Mutating a nanobody against a bacterial YlxR family protein

The target is a YlxR family protein from bacteria, with this sequence: MKGHIPERTCVGCRRKAPKGQFVRVARAPGGGVSIDPTGRSPGRGAYVCPREGCVRQARKRRALSRALRVEVDEGFYDELLRYVLRLRGPQD

The binder starts as this nanobody, numbered sequentially along its chain: EVQLVESGGGLVQAGGSLGLSCSASGLDSNFLRSGWYRQAPGKQREFVARIVAFIGIKYADTVKGRFTISRDNAKNTVYLQMNSLKPEDTAVYYCSSRDQSLRDYWGQGTLVTVSS

Modelled complex:
């Protein structure tokens, strides 16, 4: 039987929650780093809340580079921020 | 294929309460944004309530204090508890959710009729 969804920790704010509530960033076995909308891409993952503040905190702390054990440049954090804003949608 | 299915609609007298639910079927879906909208006959669809993971909840001014949105992530289900119902709340209620691939899904709607 498949059990409960495992929990993960946001690299920005360190909140713990079931992994499906986060945006996953994956480092592929071949080395590339990408946003993983399915949550199923192979490789090491890092998790961030779908919040602008958490992306900015992760950038400030270089948290993705540490979690993925690879250098993650500023352009990727810009991409992640745009993704998170689109995922949330506009304020009503 | 992911489908959203609303349930809980029906006929209720003014002042009463009704709970709606919206279940996602099919694949394992990770919705981070979900909400409720409604459309009364002859009117445009309007926002009712929204819940966004880790961000919070927003309500339309016309329902604040009477309606409560919540989410059970284990069941992948979104709820709308409607209290102190008024005839003006009569509408077809639709749930909507956004997945992590930025796709929006809509249910087919459930009718709520509030009689005076």
């Amino acid at each position: 039987m498949k059990g409960h969804i495992p929990e993960r920790t946001c690299v920005g704010c360190r909140r713990k929650a079931p992994k499906g509530q986060f945006v996953r960033v994956a480092r592929a076995p071949g080395g590339g780093v990408s946003i993983d909308p399915t949550g199923r891409s192979p490789g090491r993952g890092a998790y961030v809340c779908p919040r602008e503040g958490c992306v900015r905190q992760a950038r400030k702390r270089r948290a993705l580079s540490r979690a993925l054990r690879v250098e993650v440049d500023e352009g990727f954090y810009d991409e992640l921020l745009r993704y998170v804003l689109r995922l949330r949608g506009p304020q009503d | 294929e992911v489908q959203l299915v609303e349930s809980g609609g029906g006929l209720v007298q003014a002042g009463g309460s009704l709970g709606l639910s919206c279940s996602a079927s099919g694949l394992d879906s990770n919705f981070l944004r979900s909400g409720w909208y409604r459309q009364a006959p002859g009117k445009q669809r309007e926002f009712v309530a929204r819940i966004v993971a880790f961000i919070g909840i927003k309500y339309a001014d016309t329902v604040k204090g009477r309606f409560t949105i919540s989410r059970d992530n284990a069941k992948n289900t979104v709820y709308l508890q409607m209290n102190s119902l008024k005839p003006e709340d009569t509408a077809v209620y639709y749930c909507s959710s956004r997945d992590q691939s930025l796709r929006d899904y809509w249910g087919q709607g459930t009718l709520v009729t509030v009689s005076s």

All structures and binding effects here are a model's predictions, with no experiment behind them.

We begin with Phe54Gly in the binder's CDR2, which leaves computed binding about the same. The phenylalanine lies against the target's Arg15, Ala17, Gln21, Phe22, Cys49, Pro50 and Arg51, and glycine only grazes that patch. Binder Ala53 picks up target Gln21, while binder Arg50 loses its salt bridge to target Asp92. The contacts don't explain why losing the ring costs so little. The starting design remains the current lead.

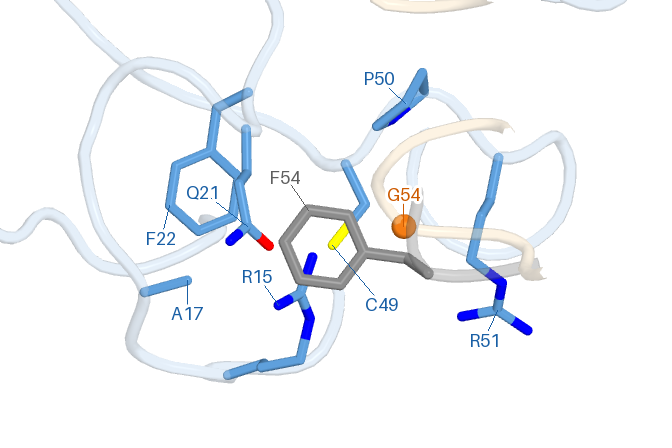
Phe54Gly near target Arg15, Gln21, Phe22 and Pro50, with the old side chain gray, the new one orange and target residues blue. Here and below, any dashes link polar atoms that lie close in one sampled model; a bond that most other predictions lack is treated as absent in the text.

Next comes Arg33Trp/Leu102Glu, in CDR1 and CDR3, and computed binding goes down sharply. In the lead, Arg33 hydrogen-bonds to the backbone of target Arg88 and pairs with Asp92, while Leu102 rests on target Arg86 and Leu87. The candidate has no reliable placement. A bulky ring or a charge on a greasy surface could be responsible, but we can't separate them.

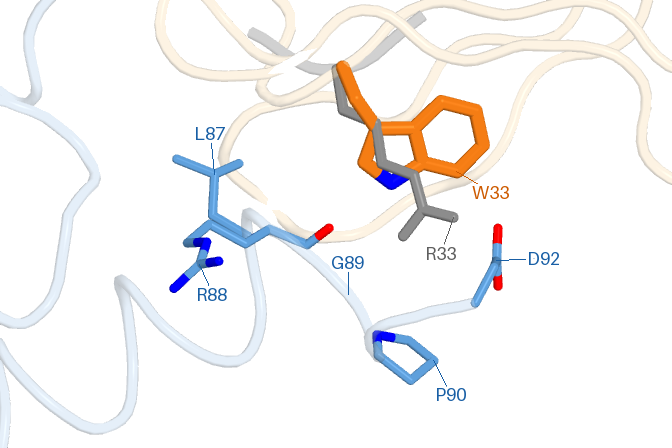
Arg33Trp, overlaid on the earlier pose, with target Leu87, Arg88 and Asp92.

Asp28Ser, in CDR1, is predicted to make little difference. The aspartate forms a salt bridge with target Arg40, and serine finds no lasting contact, so that bridge appears to contribute little.

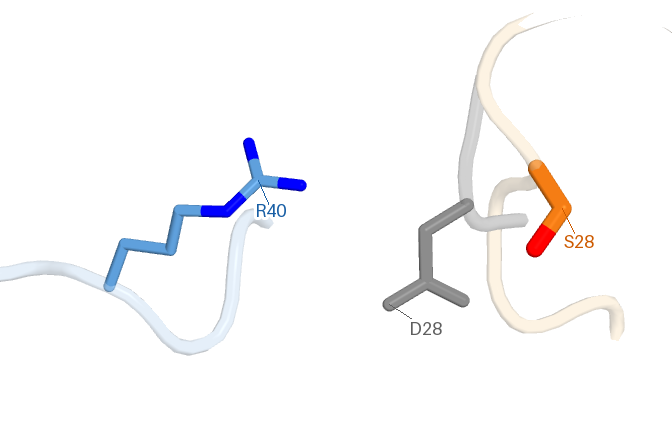
Asp28Ser beside target Arg40.

With Gln100Trp, in CDR3, computed binding holds steady. Glutamine hydrogen-bonds to the backbone of target Phe22 and touches Pro37. Tryptophan instead lies against Phe22, Val23, Pro37 and Leu87, and both keep a main-chain hydrogen bond to target Tyr83. Meanwhile, binder Leu32 loses target Gln21, and binder Phe54 loses Arg15 and Ala17, so gains and losses may cancel.

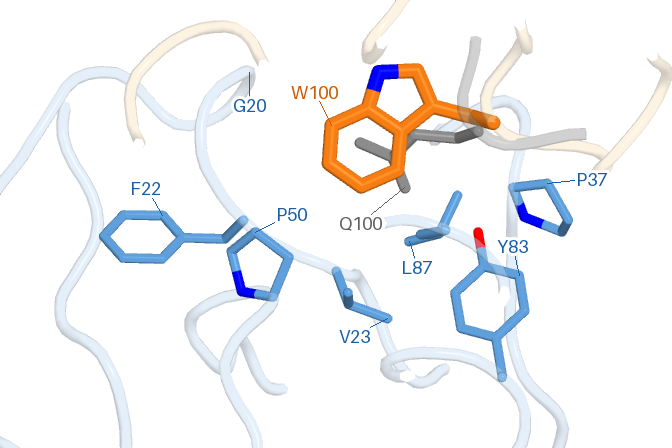
Gln100Trp among target Phe22, Val23, Pro37, Tyr83 and Leu87.

Asp28Glu leaves predicted binding essentially unchanged. Glutamate keeps the charge but doesn't sustain the bridge to target Arg40, and binder Lys58 stops packing against target Asp92.

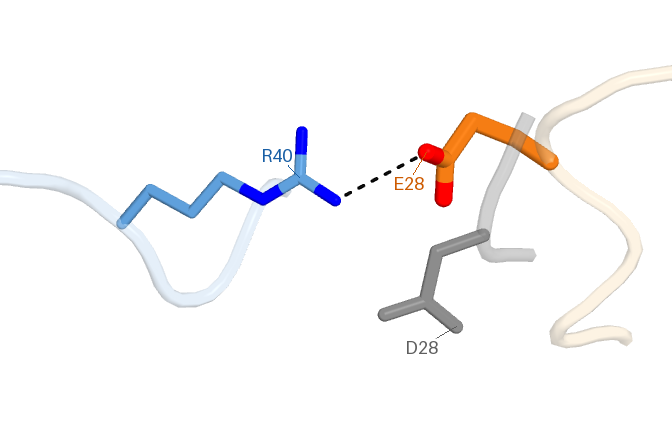
Asp28Glu with target Arg40.

For Asp28Ala, the prediction is again no real change. Alanine gives up the bridge and makes no stable contact. Exposed salt bridges often earn little because water competes for both charges, which would fit all three substitutions.

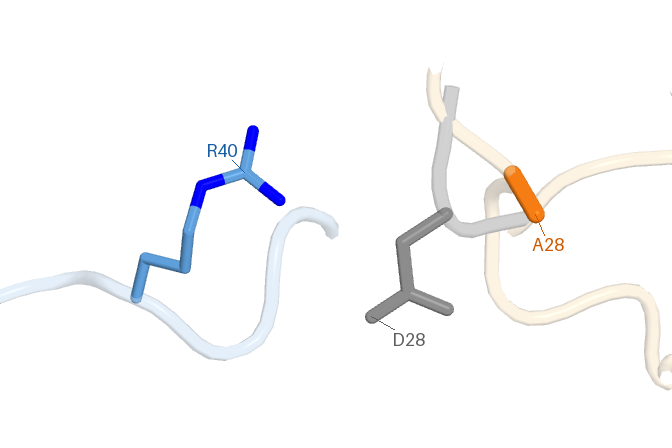
Asp28Ala next to target Arg40.

Val52Asp, in CDR2, is predicted to weaken binding. Valine only brushes target Arg88, and with aspartate the complex has no dependable pose. A nearby arginine might seem to invite an acid, but the charge may be poorly accommodated here or may disturb the loop.

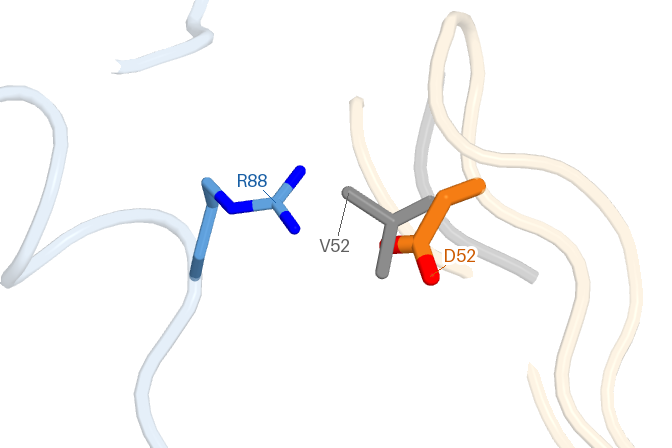
Val52Asp near target Arg88.

Now take Arg33Leu, where computed binding goes up. Leucine gives up arginine's hydrogen bond to target Arg88 and its salt bridge to Asp92, but still packs against Arg88. CDR2 adjusts: Ala53 gains target Pro50, Phe54 loses Pro50 and Arg51, and Ile55 loses Arg88. A compact nonpolar group plausibly suits the hydrocarbon stem of Arg88 better than another positive charge does. This becomes the current lead.

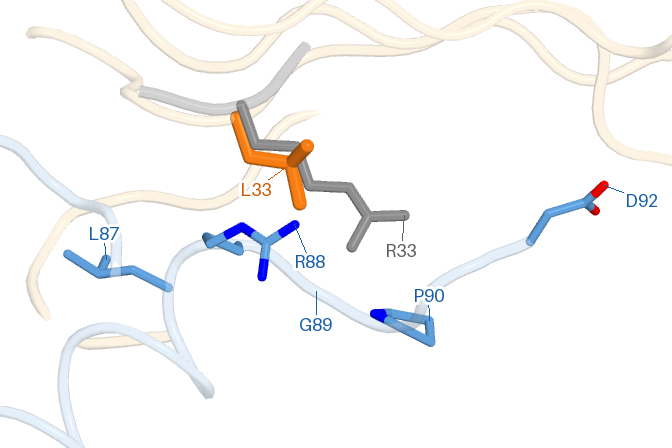
Arg33Leu with target Leu87, Arg88, Pro90 and Asp92.

On that background, Gln100Asn is predicted to weaken binding greatly. Glutamine's contacts with target Phe22, Pro37 and Tyr83 give way to an uncertain pose. The shorter amide may be stranded without a partner, though the contacts can't confirm that.

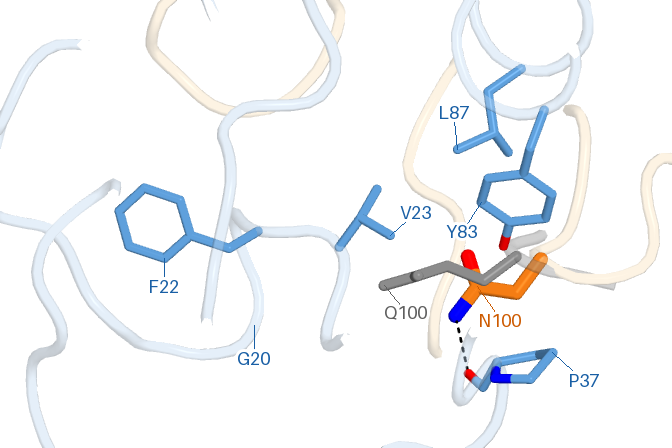
Gln100Asn near target Phe22, Pro37 and Tyr83.

Ile55Met/Leu102Tyr, in CDR2 and CDR3, sends computed binding far down. In the current lead, Ile55 sits on target Cys49, Pro50 and Arg51, and Leu102 on target Tyr83, Arg86 and Leu87. The candidate finds no convincing fit. Both replacements are longer, so crowding is possible at either site.

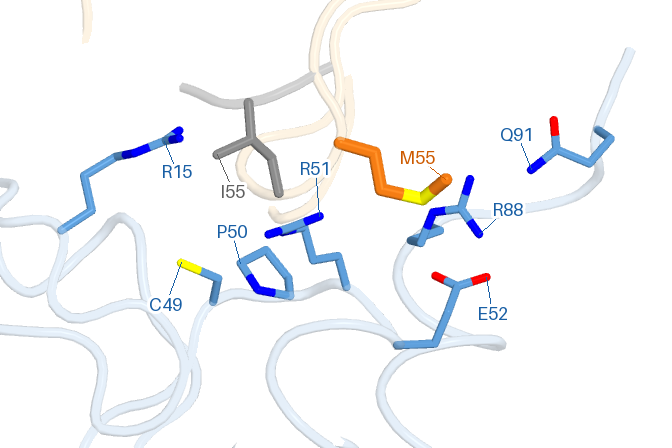
Ile55Met, overlaid on the earlier pose, with target Cys49, Pro50 and Arg51.

Arg50Pro/Phe54Leu, both in CDR2, brings a steep fall in computed binding. Binder Arg50 only skims the target's tail, while Phe54 covers the patch around target Gln21 and Phe22 and makes a main-chain hydrogen bond to Gln21. No trustworthy pose emerges. Proline could distort the strand leading into the loop, but neither mutation is isolated.

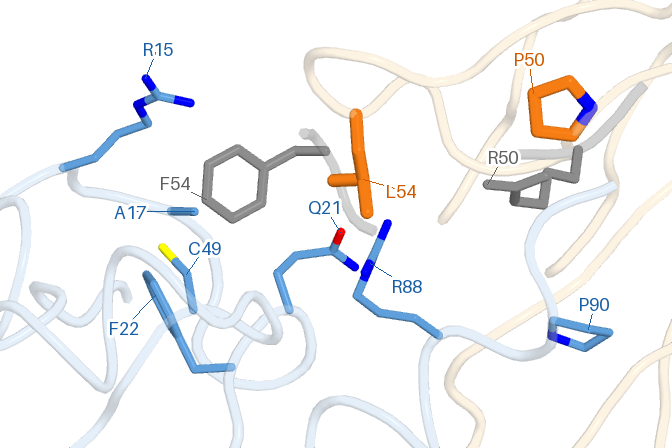
Arg50Pro/Phe54Leu, overlaid on the earlier pose, with target Arg15, Gln21, Phe22, Arg88 and Pro90.

Leu32Tyr, in CDR1, is predicted to weaken binding. Leucine nestles among target Gln21, Pro50 and Leu87, whereas the tyrosine candidate can't be placed with confidence. The larger, polar-tipped ring probably fits that space poorly.

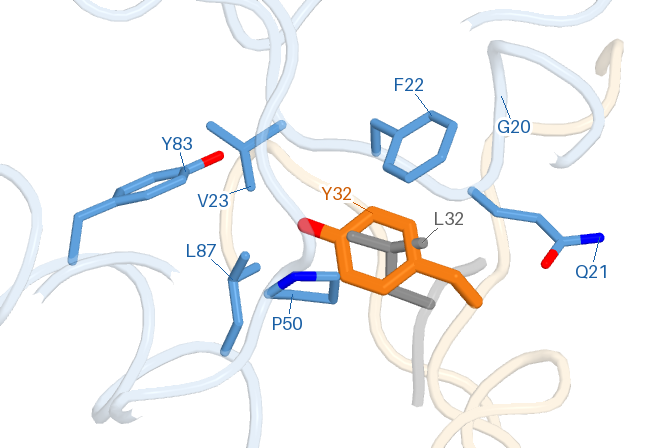
Leu32Tyr among target Gln21, Pro50 and Leu87.

When we combine Phe54Leu/Gln100Asn, computed binding drops heavily. The lead grips target Gln21 and Phe22 through these positions, and the candidate has no settled pose. Gln100Asn did as much alone, so we learn little about leucine at 54.

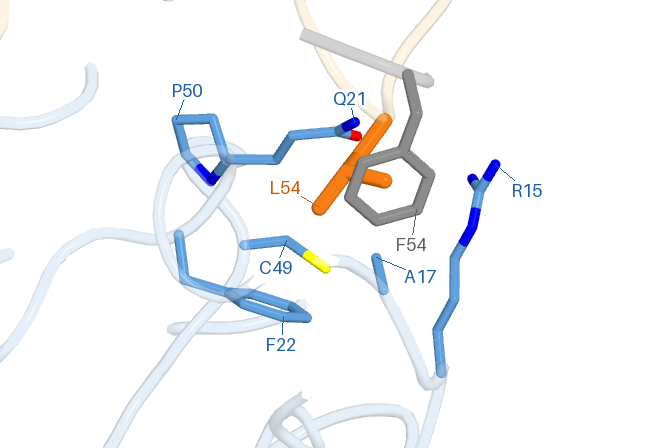
Phe54Leu with target Arg15, Ala17, Gln21, Phe22 and Cys49.

Gln100Gly is predicted to strengthen binding greatly. Glycine loses the contacts with target Phe22 and Pro37, keeping only the main-chain hydrogen bond to Tyr83. Binder Leu33 and framework Tyr37 now engage target Gln91, the tyrosine with a hydrogen bond, while binder Leu32 releases target Pro50 and Lys58 stops packing on Asp92. Glycine's flexibility may let the binder settle better. Size alone can't be the explanation, since tryptophan was tolerated in the starting design and asparagine fared badly. This is the new current lead.

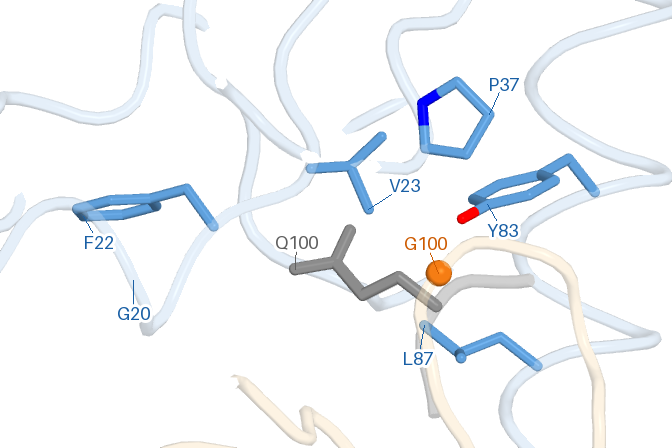
Gln100Gly near target Phe22, Pro37 and Tyr83.

With Ile55Val/Ser101Phe, in CDR2 and CDR3, computed binding goes up. Valine keeps isoleucine's contacts with target Cys49, Pro50 and Arg51. Serine hardly reached target Pro37, whereas phenylalanine lies against Pro37 and Thr38. Aromatic rings pair well with proline, which is a tempting explanation, but neither mutation was tried alone. Both join the current lead.

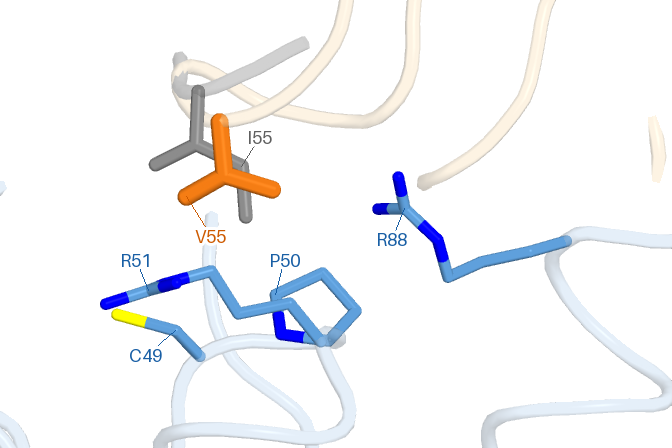
Ile55Val with target Cys49, Pro50 and Arg51.

Ala53Pro, in CDR2, is predicted to weaken binding severely. Alanine touches target Gln21 and Pro50, and proline keeps only Gln21. Binder Val52 also loses Pro50, Leu32 loses Gln21, and Phe54 loses its main-chain hydrogen bond to Gln21. New contacts with target Gly20, Arg40 and Arg51 don't compensate. Proline's rigid backbone probably reshapes the loop.

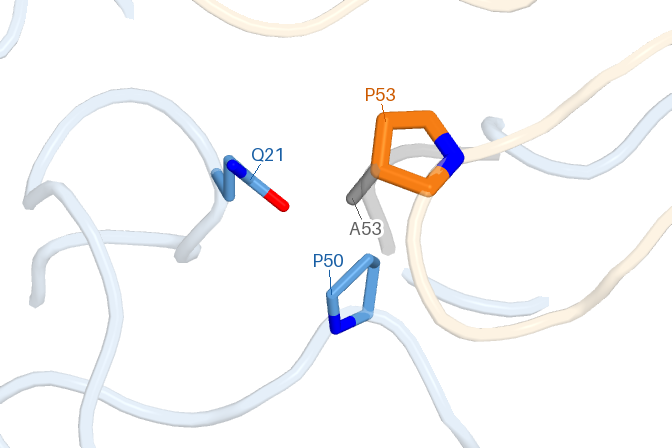
Ala53Pro beside target Gln21 and Pro50.

For Val52Leu/Phe54Gly, computed binding goes down. Leucine keeps valine's contacts with target Pro50 and Arg88, but glycine abandons the phenylalanine's patch and just grazes Gln21. Binder Leu33 loses target Arg88 and Gln91, and binder Ser96 loses its hydrogen bond to Gln91. Phe54Gly was neutral in the starting design, so either the ring matters more now or the larger leucine shifts the fit.

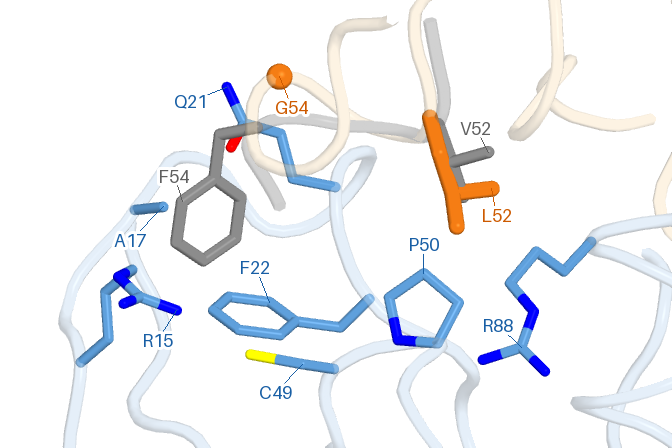
Val52Leu/Phe54Gly with target Arg15, Gln21, Phe22, Pro50 and Arg88.

Leu32Arg produces a large drop in computed binding. Leucine packs against target Gln21 and Leu87. Arginine keeps Leu87 and hydrogen-bonds to the backbone of target Gly20 and Phe22, while binder Ser97 gains a main-chain bond to target Gln91. Those bonds may not repay the cost of burying a charge. As with tyrosine, a longer, more polar residue does worse than leucine.

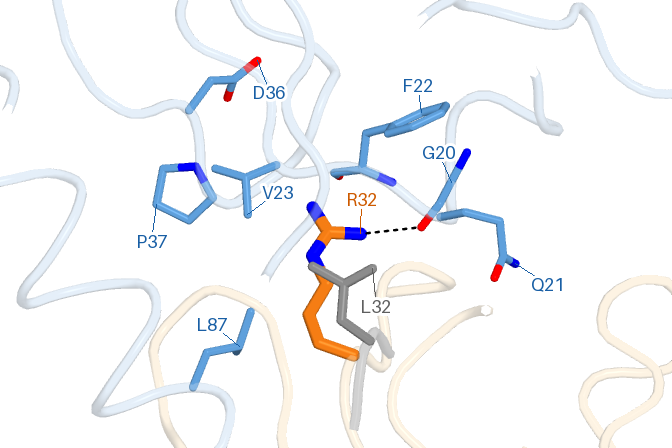
Leu32Arg among target Gly20, Gln21, Phe22 and Leu87.

The best design overall carries Arg33Leu/Ile55Val/Gln100Gly/Ser101Phe. It has a confidently modelled interface and is predicted to bind far more strongly than the starting nanobody.

Here is its sequence: EVQLVESGGGLVQAGGSLGLSCSASGLDSNFLLSGWYRQAPGKQREFVARIVAFVGIKYADTVKGRFTISRDNAKNTVYLQMNSLKPEDTAVYYCSSRDGFLRDYWGQGTLVTVSS

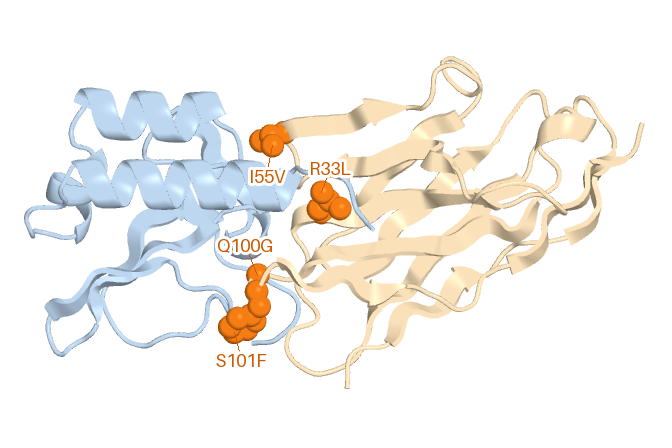
The final complex, with the target pale blue, the binder pale orange and the mutated side chains as orange spheres.

So what does this target want? The predictions favor compact nonpolar side chains in CDR1: leucine at 32, against target Gln21 and Leu87, and leucine at 33, against Arg88 and Gln91. In CDR2, Val52, Ala53, Phe54 and Val55 cover the surface around target Gln21 and Pro50, though the need for the ring at 54 is unsettled.

In CDR3, they favor glycine at 100, with its main chain bonded to target Tyr83. Beside it, Phe101 lies on target Pro37 and Thr38, and Leu102 on Tyr83, Arg86 and Leu87. Binder Arg98, never varied, hydrogen-bonds to the target backbone between Arg86 and Pro90, and binder Tyr37, Ser96 and Asp104 gather around target Gln91.

The predictions argue against tyrosine or arginine at binder position 32, aspartate at 52, proline at 53 and asparagine at 100. Replacing Leu102 or putting proline at 50 also looks risky, though those were tried only in pairs. The salt bridges from positions 28 and 33 appear dispensable, so on this arginine-rich target the predictions favor a snug fit over added charge pairs.